# Nanobody design against the C-type lectin domain of mouse macrophage mannose receptor 1

A histidine on a helix, able both to hydrogen bond and to offer a flat ring for packing, marks this site on the C-type lectin domain of mouse macrophage mannose receptor 1. All structures and effects on binding here are computed, not measured.

Target sequence: LTGILYQINSKSALTWHQARASCKQQNADLLSVTEIHEQMYLTGLTSSLSSGLWIGLNSLSVRSGWQWAGGSPFRYLNWLPGSPSSEPGKSCVSLNPGKNAKWENLECVQKLGYICK

Starting nanobody: QVQLQESGGGLVQAGGSLRLSCAASGGTSLIKIMGWFRQAPGKEREFVAASRWSSGSTYYADSVRGRFTISRDNAKNTVYLEMNSLKPEDTAVYYCAASDDDFDLYRREDFYAFWGQGTQVTVSS

Computed backbone of the complex, before any changes:
Amino acid sequence: LTGILYQINSKSALTWHQARASCKQQNADLLSVTEIHEQMYLTGLTSSLSSGLWIGLNSLSVRSGWQWAGGSPFRYLNWLPGSPSSEPGKSCVSLNPGKNAKWENLECVQKLGYICK
Amino acid sequence: QVQLQESGGGLVQAGGSLRLSCAASGGTSLIKIMGWFRQAPGKEREFVAASRWSSGSTYYADSVRGRFTISRDNAKNTVYLEMNSLKPEDTAVYYCAASDDDFDLYRREDFYAFWGQGTQVTVSS
Repeated sequence: LTGILYQINSKSALTWHQARASCKQQNADLLSVTEIHEQMYLTGLTSSLSSGLWIGLNSLSVRSGWQWAGGSPFRYLNWLPGSPSSEPGKSCVSLNPGKNAKWENLECVQKLGYICK
Repeated sequence: QVQLQESGGGLVQAGGSLRLSCAASGGTSLIKIMGWFRQAPGKEREFVAASRWSSGSTYYADSVRGRFTISRDNAKNTVYLEMNSLKPEDTAVYYCAASDDDFDLYRREDFYAFWGQGTQVTVSS
């Protein structure tokens, strides 16, 4: 994708909010994925990794369902089968390279790598 | 790069008052919410008060409502906690915290990405 810079931070271990703060300090935000070609590109970029990576999808606002942290429209879906879980507290979303870069919701306190856009 | 530094803690008798300060530096334009938490010995850290940077809206734990006042000085990037009518159960290490997220999650520890070192408040009977 021309003109879009992705930063993959696979060696870090941060909570979702810490990861978002790290991205914002670099004038970015946690990854948003708005269409299939972007998802395919990210699947390729992360294909050598195995651990989950925080992305900007979350359900942290009581008045919204799933939303991208940076404000992009949530229309494209790439959930791991069985996700999103309805368990309380699983309000933050990881991209899972070892599972074909599909998305899974987790507790936001978990420490993962992350992707900035 | 956001750094927070608390000051103003100390020993005070029950019924007394203290004012805590938290000065923010580095990357401060990112801050959306600042809050205070406290941790008594052997207990989990708990929410005390928060202020939304843009609107000045304030939020308090029920245990301190009416006794504590959070305020701020945007020119100095500083938030204050004025604590009145102090009780022995207010004894704790008080931590300043800041978030660059704009969610209504001000009560949750994991919402805050930046933390100060803490300042001890001891209320004697």

Numbering runs sequentially along each chain, not by an antibody scheme. The target's histidine is His17, on a helical face with Trp16, Gln18, Arg20, Ala21, Lys24 and Gln25; its loops add Leu60, Ser61 and Val109. The nanobody approaches with Leu30 in CDR1 and residues 100 to 114 in CDR3. Every replacement is in the nanobody, and each mutant is compared with the reference, the best design up to that point.

1. My guess from the prediction is that D101E+D110N strengthens binding. In CDR3, Glu101 keeps the aspartate's hydrogen bond to the target's His17 and salt bridge to Arg20, and its longer side chain now also rests against His17. Asn110 sheds a charge while staying beside the target's hydrophobic Val109. Either replacement could account for the gain, and both enter the reference.

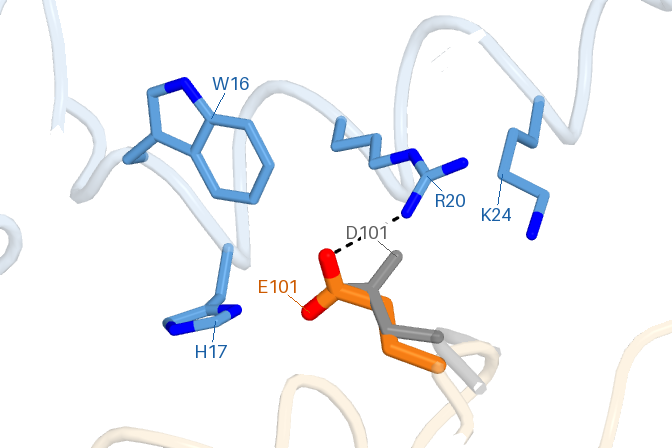
D101E beside Trp16, His17, Arg20 and Lys24, with the old side chain gray, the new one orange and target residues blue. Dashes in these pictures mark polar contacts in a single prediction; some don't hold up in repeat predictions, and the text doesn't count them.

2. If L30P+E101Q is introduced, the predicted verdict is a large impairment. The mutant has no reliable placement on the target. In the reference, Leu30 lies against the target's Lys24 and Gln25. Proline restricts the CDR1 backbone and glutamine cannot form the salt bridge to Arg20, so both are plausible causes.

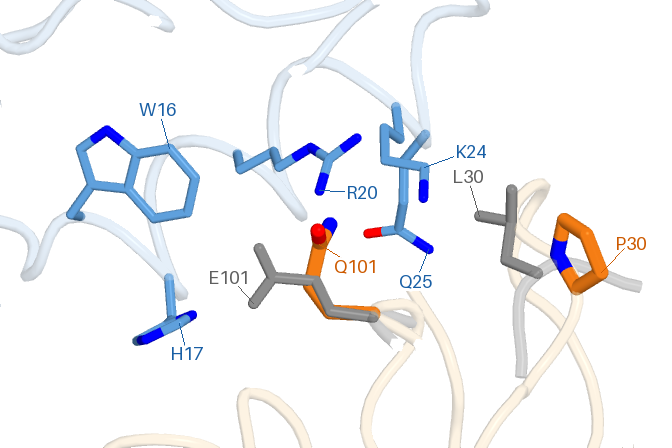
E101Q and L30P laid onto the reference pose, with the target's Trp16, His17, Arg20, Lys24 and Gln25.

3. L30I is worth a look, because it is predicted to impair binding. The leucine's contacts with the target's Lys24 and Gln25 give way to an uncertain pose. Isoleucine is similarly hydrophobic but branches nearer the backbone, which may suit CDR1 less well with these particular neighbors.

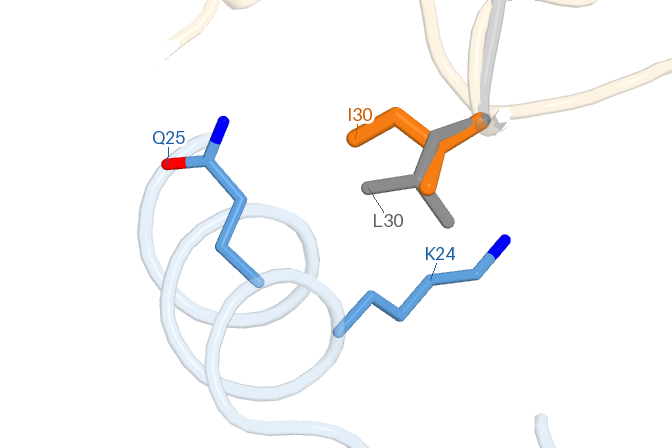
L30I beside the target's Lys24 and Gln25.

4. I expect E101D+F111Q+F114W to weaken binding greatly. No dependable pose emerges. The reference sets Phe111 against the target's His17 and Phe114 against Ala21 and Gln25, so one ring is lost and the other enlarged. Asp101 makes its polar contacts in the starting design, which leaves the aromatic positions as the likelier suspects.

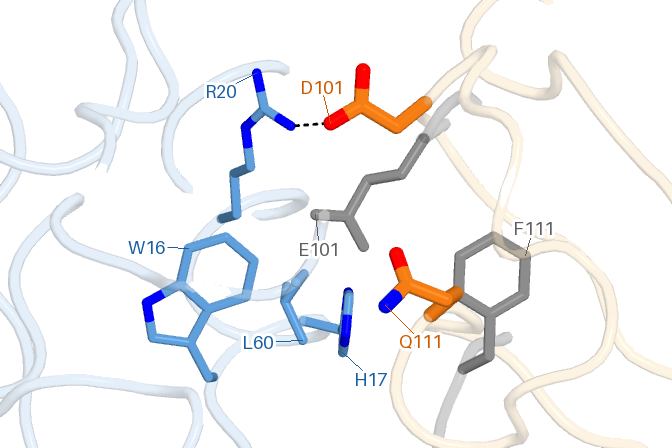
E101D and F111Q with the target's Trp16, His17, Arg20 and Leu60.

5. With F103I+L105P+A113P, the computed verdict is a severe impairment. The model cannot settle on a complex. The reference's Phe103 meets the target's Leu60, while Leu105 and Ala113 only graze the site. Losing the ring may matter, as may forcing two prolines into CDR3.

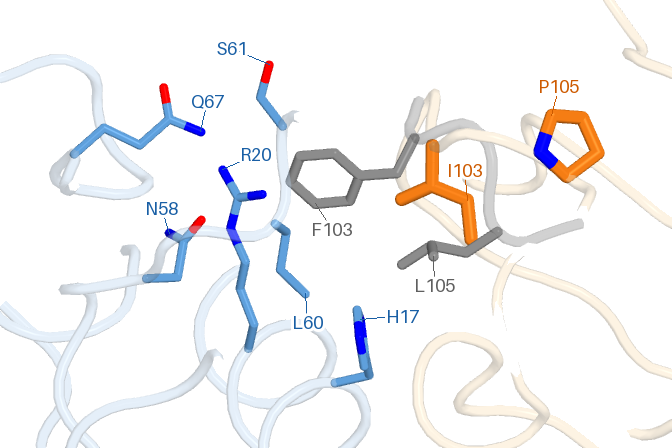
F103I and L105P near the target's His17, Arg20, Asn58, Leu60, Ser61 and Gln67.

6. F111Q+A113I deserves a look, because it sharply impairs predicted binding. The pose is again unresolved. Glutamine removes the ring that meets the target's His17, and isoleucine adds bulk where alanine just brushes His17, Gln18 and Ala21. Lost packing and crowding are both possible.

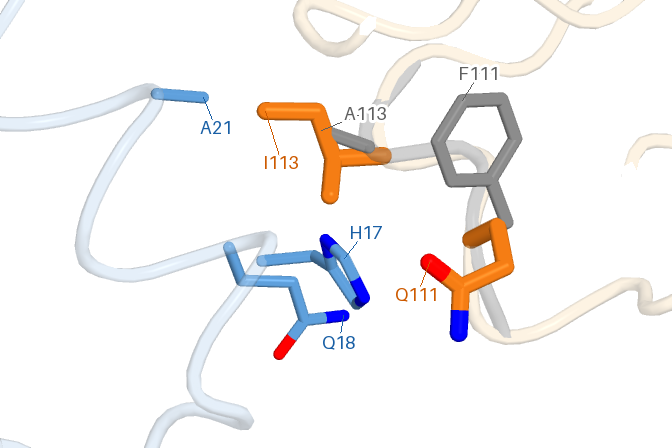
F111Q and A113I laid onto the reference pose, with the target's His17, Gln18 and Ala21.

7. My reading is that D100Y+E101Q+A113H greatly weakens modelled binding. It yields no trustworthy pose. The reference's Asp100 touches the target's Ala21 and Lys24, with a backbone hydrogen bond to the latter. This mutant removes two neighboring acids from a site bearing Arg20 and Lys24, and puts a ring close to the helix at position 113.

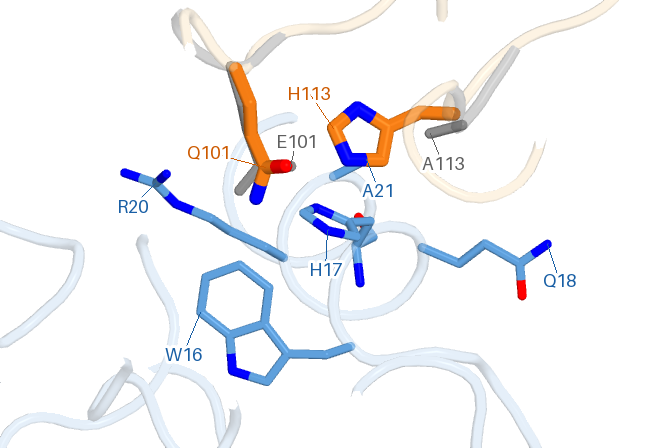
E101Q and A113H laid onto the reference pose, with the target's Trp16, His17, Gln18, Arg20 and Ala21.

8. If L105Y+F114A is introduced, binding is predicted to fall steeply. The nanobody finds no convincing position. Tyrosine enlarges a residue that only skims the target's His17 and Leu60, while alanine strips away the ring covering Ala21 and Gln25. Their effects cannot be separated.

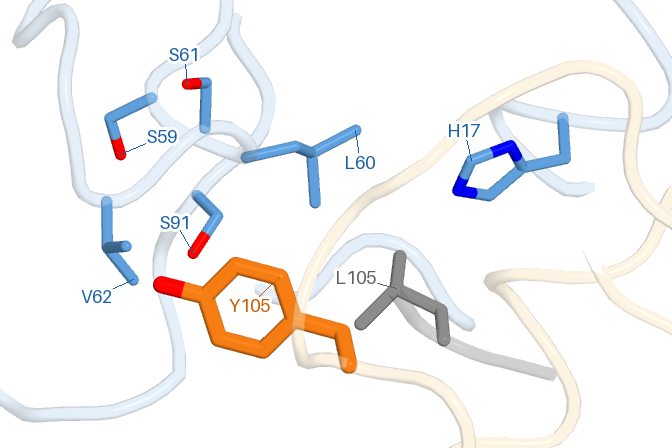
L105Y near the target's His17, Ser59, Leu60, Ser61, Val62 and Ser91.

9. D100Y merits attention, because it improves predicted binding. Tyr100 keeps contact with the target's Ala21 and Lys24 and reaches Gln25, although the backbone hydrogen bond goes and the nanobody's Phe111 slips off His17. Broader coverage of the helix may outweigh those losses. D100Y joins the reference, and is evidently not enough by itself to explain mutant 7.

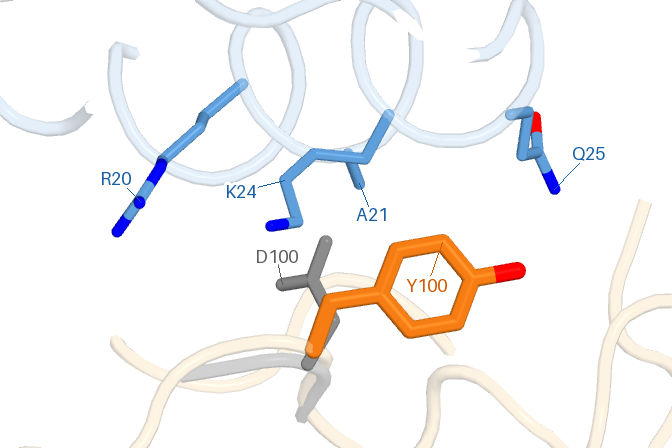
D100Y with the target's Arg20, Ala21, Lys24 and Gln25.

10. I expect E101D+R107Y to strengthen binding. Asp101 retains the hydrogen bond to the target's His17 and the salt bridge to Arg20, though it nestles less against the arginine. Position 107 makes no lasting target contact with either side chain. Elsewhere, the nanobody's Phe103 gains contact with Trp16 and His17, and its Leu30 with Lys24, suggesting that the loops resettle. Both replacements are carried forward, with the credit undivided.

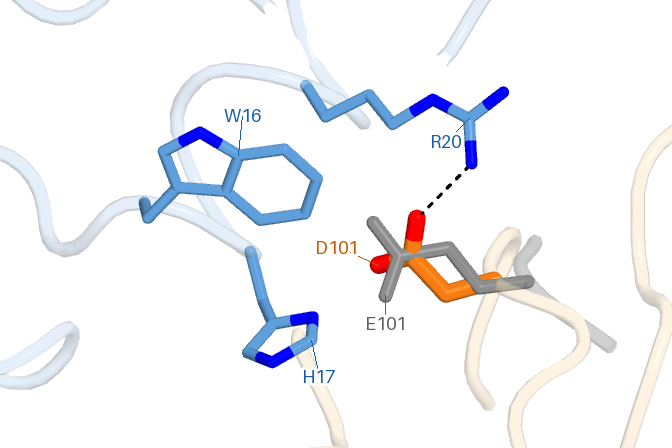
E101D with the target's Trp16, His17 and Arg20.

11. If L30I is introduced into this newer reference, the predicted verdict is a large impairment. Ile30 touches the target's Lys24 just as Leu30 does, so the contacts do not explain the drop.

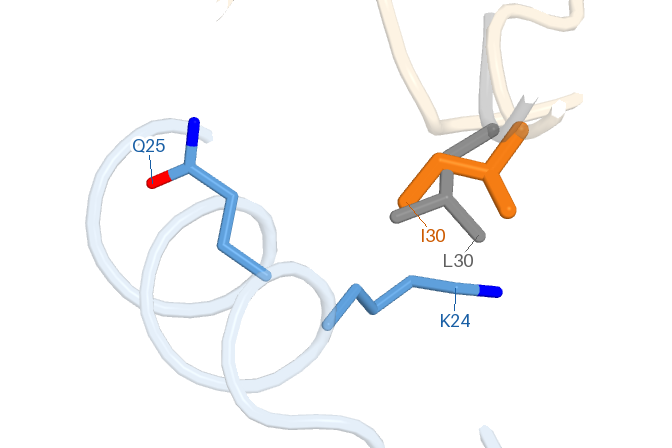
L30I with the target's Lys24 and Gln25.

12. F111P is worth examining, because it greatly impairs computed binding. Proline still touches the target's His17, which Phe111 meets in the current reference, but the surroundings shift. The nanobody's Phe103 leaves Trp16 and His17, and its Tyr100 leaves Gln25. New contacts (nanobody Gln1 with Gln25, Asp101 with Trp16, and a Tyr100 backbone hydrogen bond to Arg20) do not compensate. The phenylalanine may help hold CDR3 in shape.

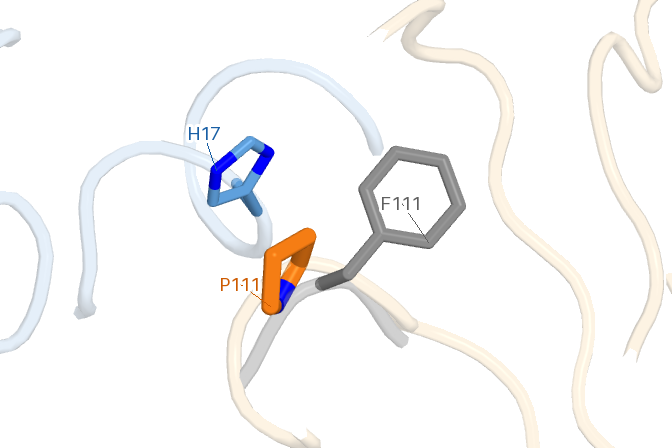
F111P beside the target's His17.

13. My guess is that N110R+F111W+F114L weakens predicted binding severely. No firm pose remains. Arginine brings a long, charged side chain to the target's Val109, tryptophan enlarges the ring at His17, and leucine removes the ring at Ala21. Any of these could spoil the fit.

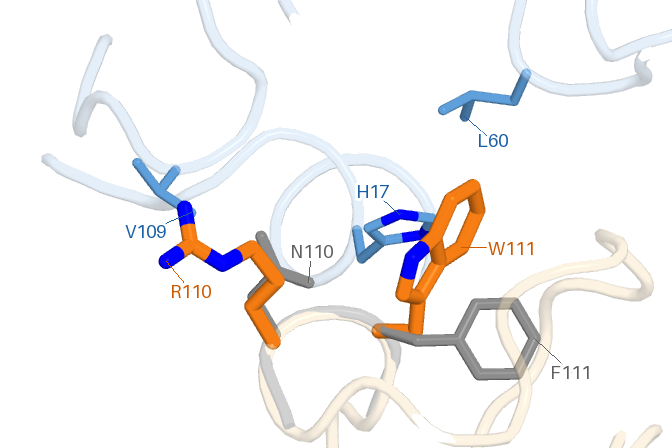
N110R and F111W laid onto the reference pose, with the target's His17, Leu60 and Val109.

14. With Y100A+F111L, the modelled verdict is a large impairment. The complex is poorly defined. In the reference, Tyr100 lies along the target's Ala21, Lys24 and Gln25 and hydrogen bonds to Gln25, while Phe111 meets His17. Both rings go together, so neither loss can be blamed from this mutant alone.

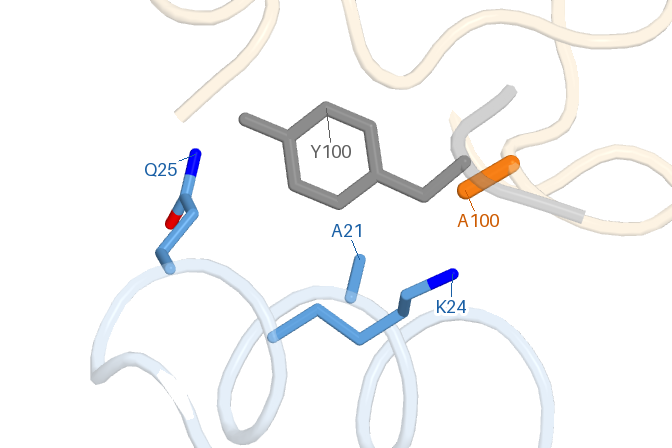
Y100A with the target's Ala21, Lys24 and Gln25.

15. F111L alone is informative, because it sharply impairs predicted binding. Even with Tyr100 retained, the pose becomes unreliable, so this replacement could account for mutant 14. Hydrophobicity seems insufficient beside the target's His17, where the flat shape and size of phenylalanine probably matter.

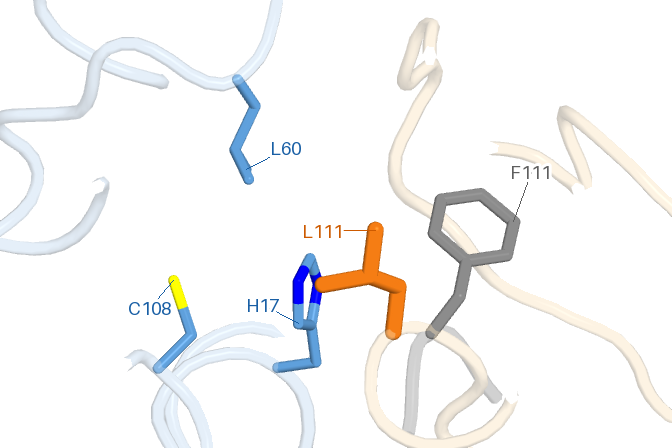
F111L near the target's His17, Leu60 and Cys108.

16. I expect L30Q+Y100W+F103Q to weaken binding greatly. There is no credible pose to inspect. The reference's Phe103 spans the target's Trp16, His17, Leu60 and Ser61, a patch that polar glutamine would probably fill poorly. The mutant also gives up leucine against Lys24 and the tyrosine that hydrogen bonds to Gln25, so the cause stays open.

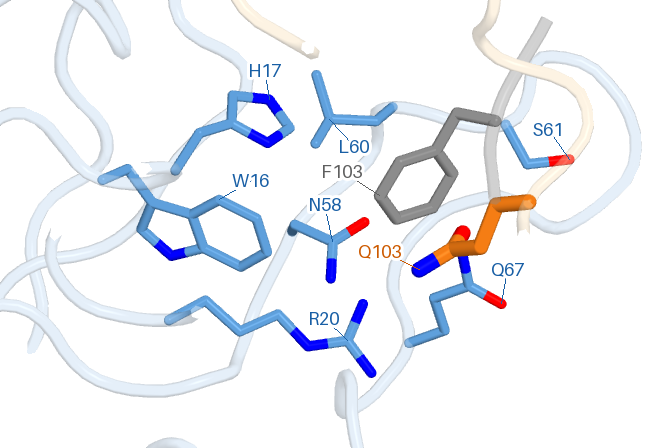
F103Q among the target's Trp16, His17, Arg20, Asn58, Leu60, Ser61 and Gln67.

17. If L30I+K32E+Y100A is introduced, the predicted verdict is improvement. In CDR1, Lys32 has no stable target contact, whereas Glu32 forms a salt bridge with the target's Lys24. Ile30 touches Gln25 as well as Lys24. Ala100 gives up the tyrosine's contacts with Gln25 but stays on Ala21 and restores the backbone hydrogen bond to Lys24. Since L30I loses twice alone, the charge reversal or the room freed at position 100 may be what accommodates it, though no mutant isolates either. All three replacements are kept.

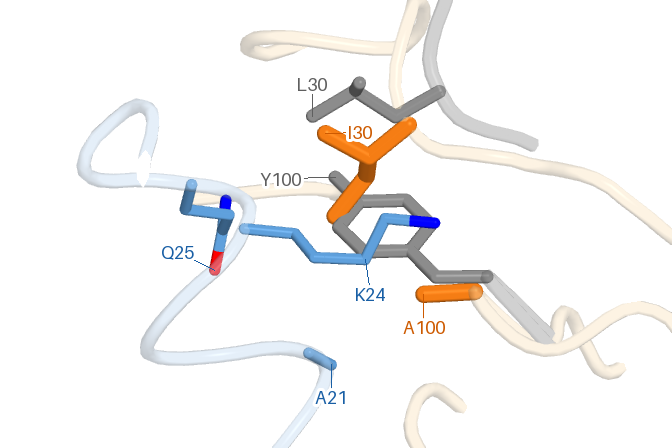
Y100A and L30I with the target's Ala21, Lys24 and Gln25.

Mutant 17 is the best design overall, with a confidently modelled interface and much better predicted binding than the start. Its net replacements are L30I+K32E+D100A+R107Y+D110N.

Final nanobody: QVQLQESGGGLVQAGGSLRLSCAASGGTSIIEIMGWFRQAPGKEREFVAASRWSSGSTYYADSVRGRFTISRDNAKNTVYLEMNSLKPEDTAVYYCAASADDFDLYYRENFYAFWGQGTQVTVSS

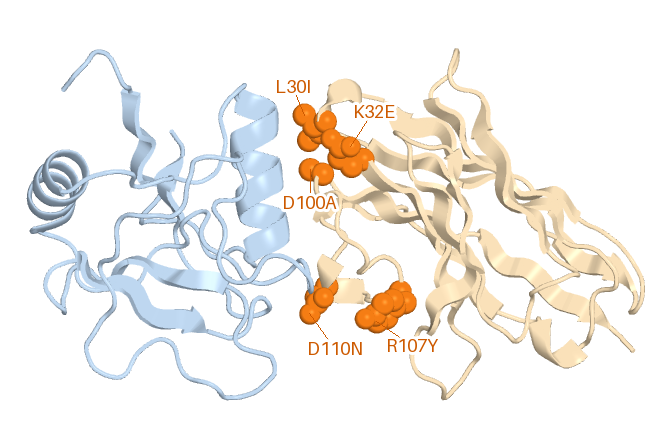
The whole final complex, with the target pale blue, the nanobody pale orange and side chains that differ from the start as orange spheres.

The predictions favor a binder that meets the target's basic residues with acids and surrounds His17 with aromatic rings. Nanobody position 101 suits aspartate or glutamate, linking to both His17 and Arg20, and the best design adds Glu32 opposite Lys24. Phe111 against His17 has the clearest support, since leucine and proline each lose heavily alone. Phe103 at the target's Trp16, His17 and Leu60, and Phe114 at Ala21 and Gln25, also look worth keeping, though they are only replaced in combinations.

Nanobody positions 30 and 100 appear to depend on their neighbors: leucine with tyrosine works, as does isoleucine with alanine when Glu32 is present. Leu105, Asn110 and Ala113 complete the rim against the target's Leu60, Val109 and Gln18. The predictions discourage prolines in the contacting loops, glutamine at 101, extra bulk at 105 or 113, and giving up the CDR3 phenylalanines, although much of that evidence comes from mutants with several replacements.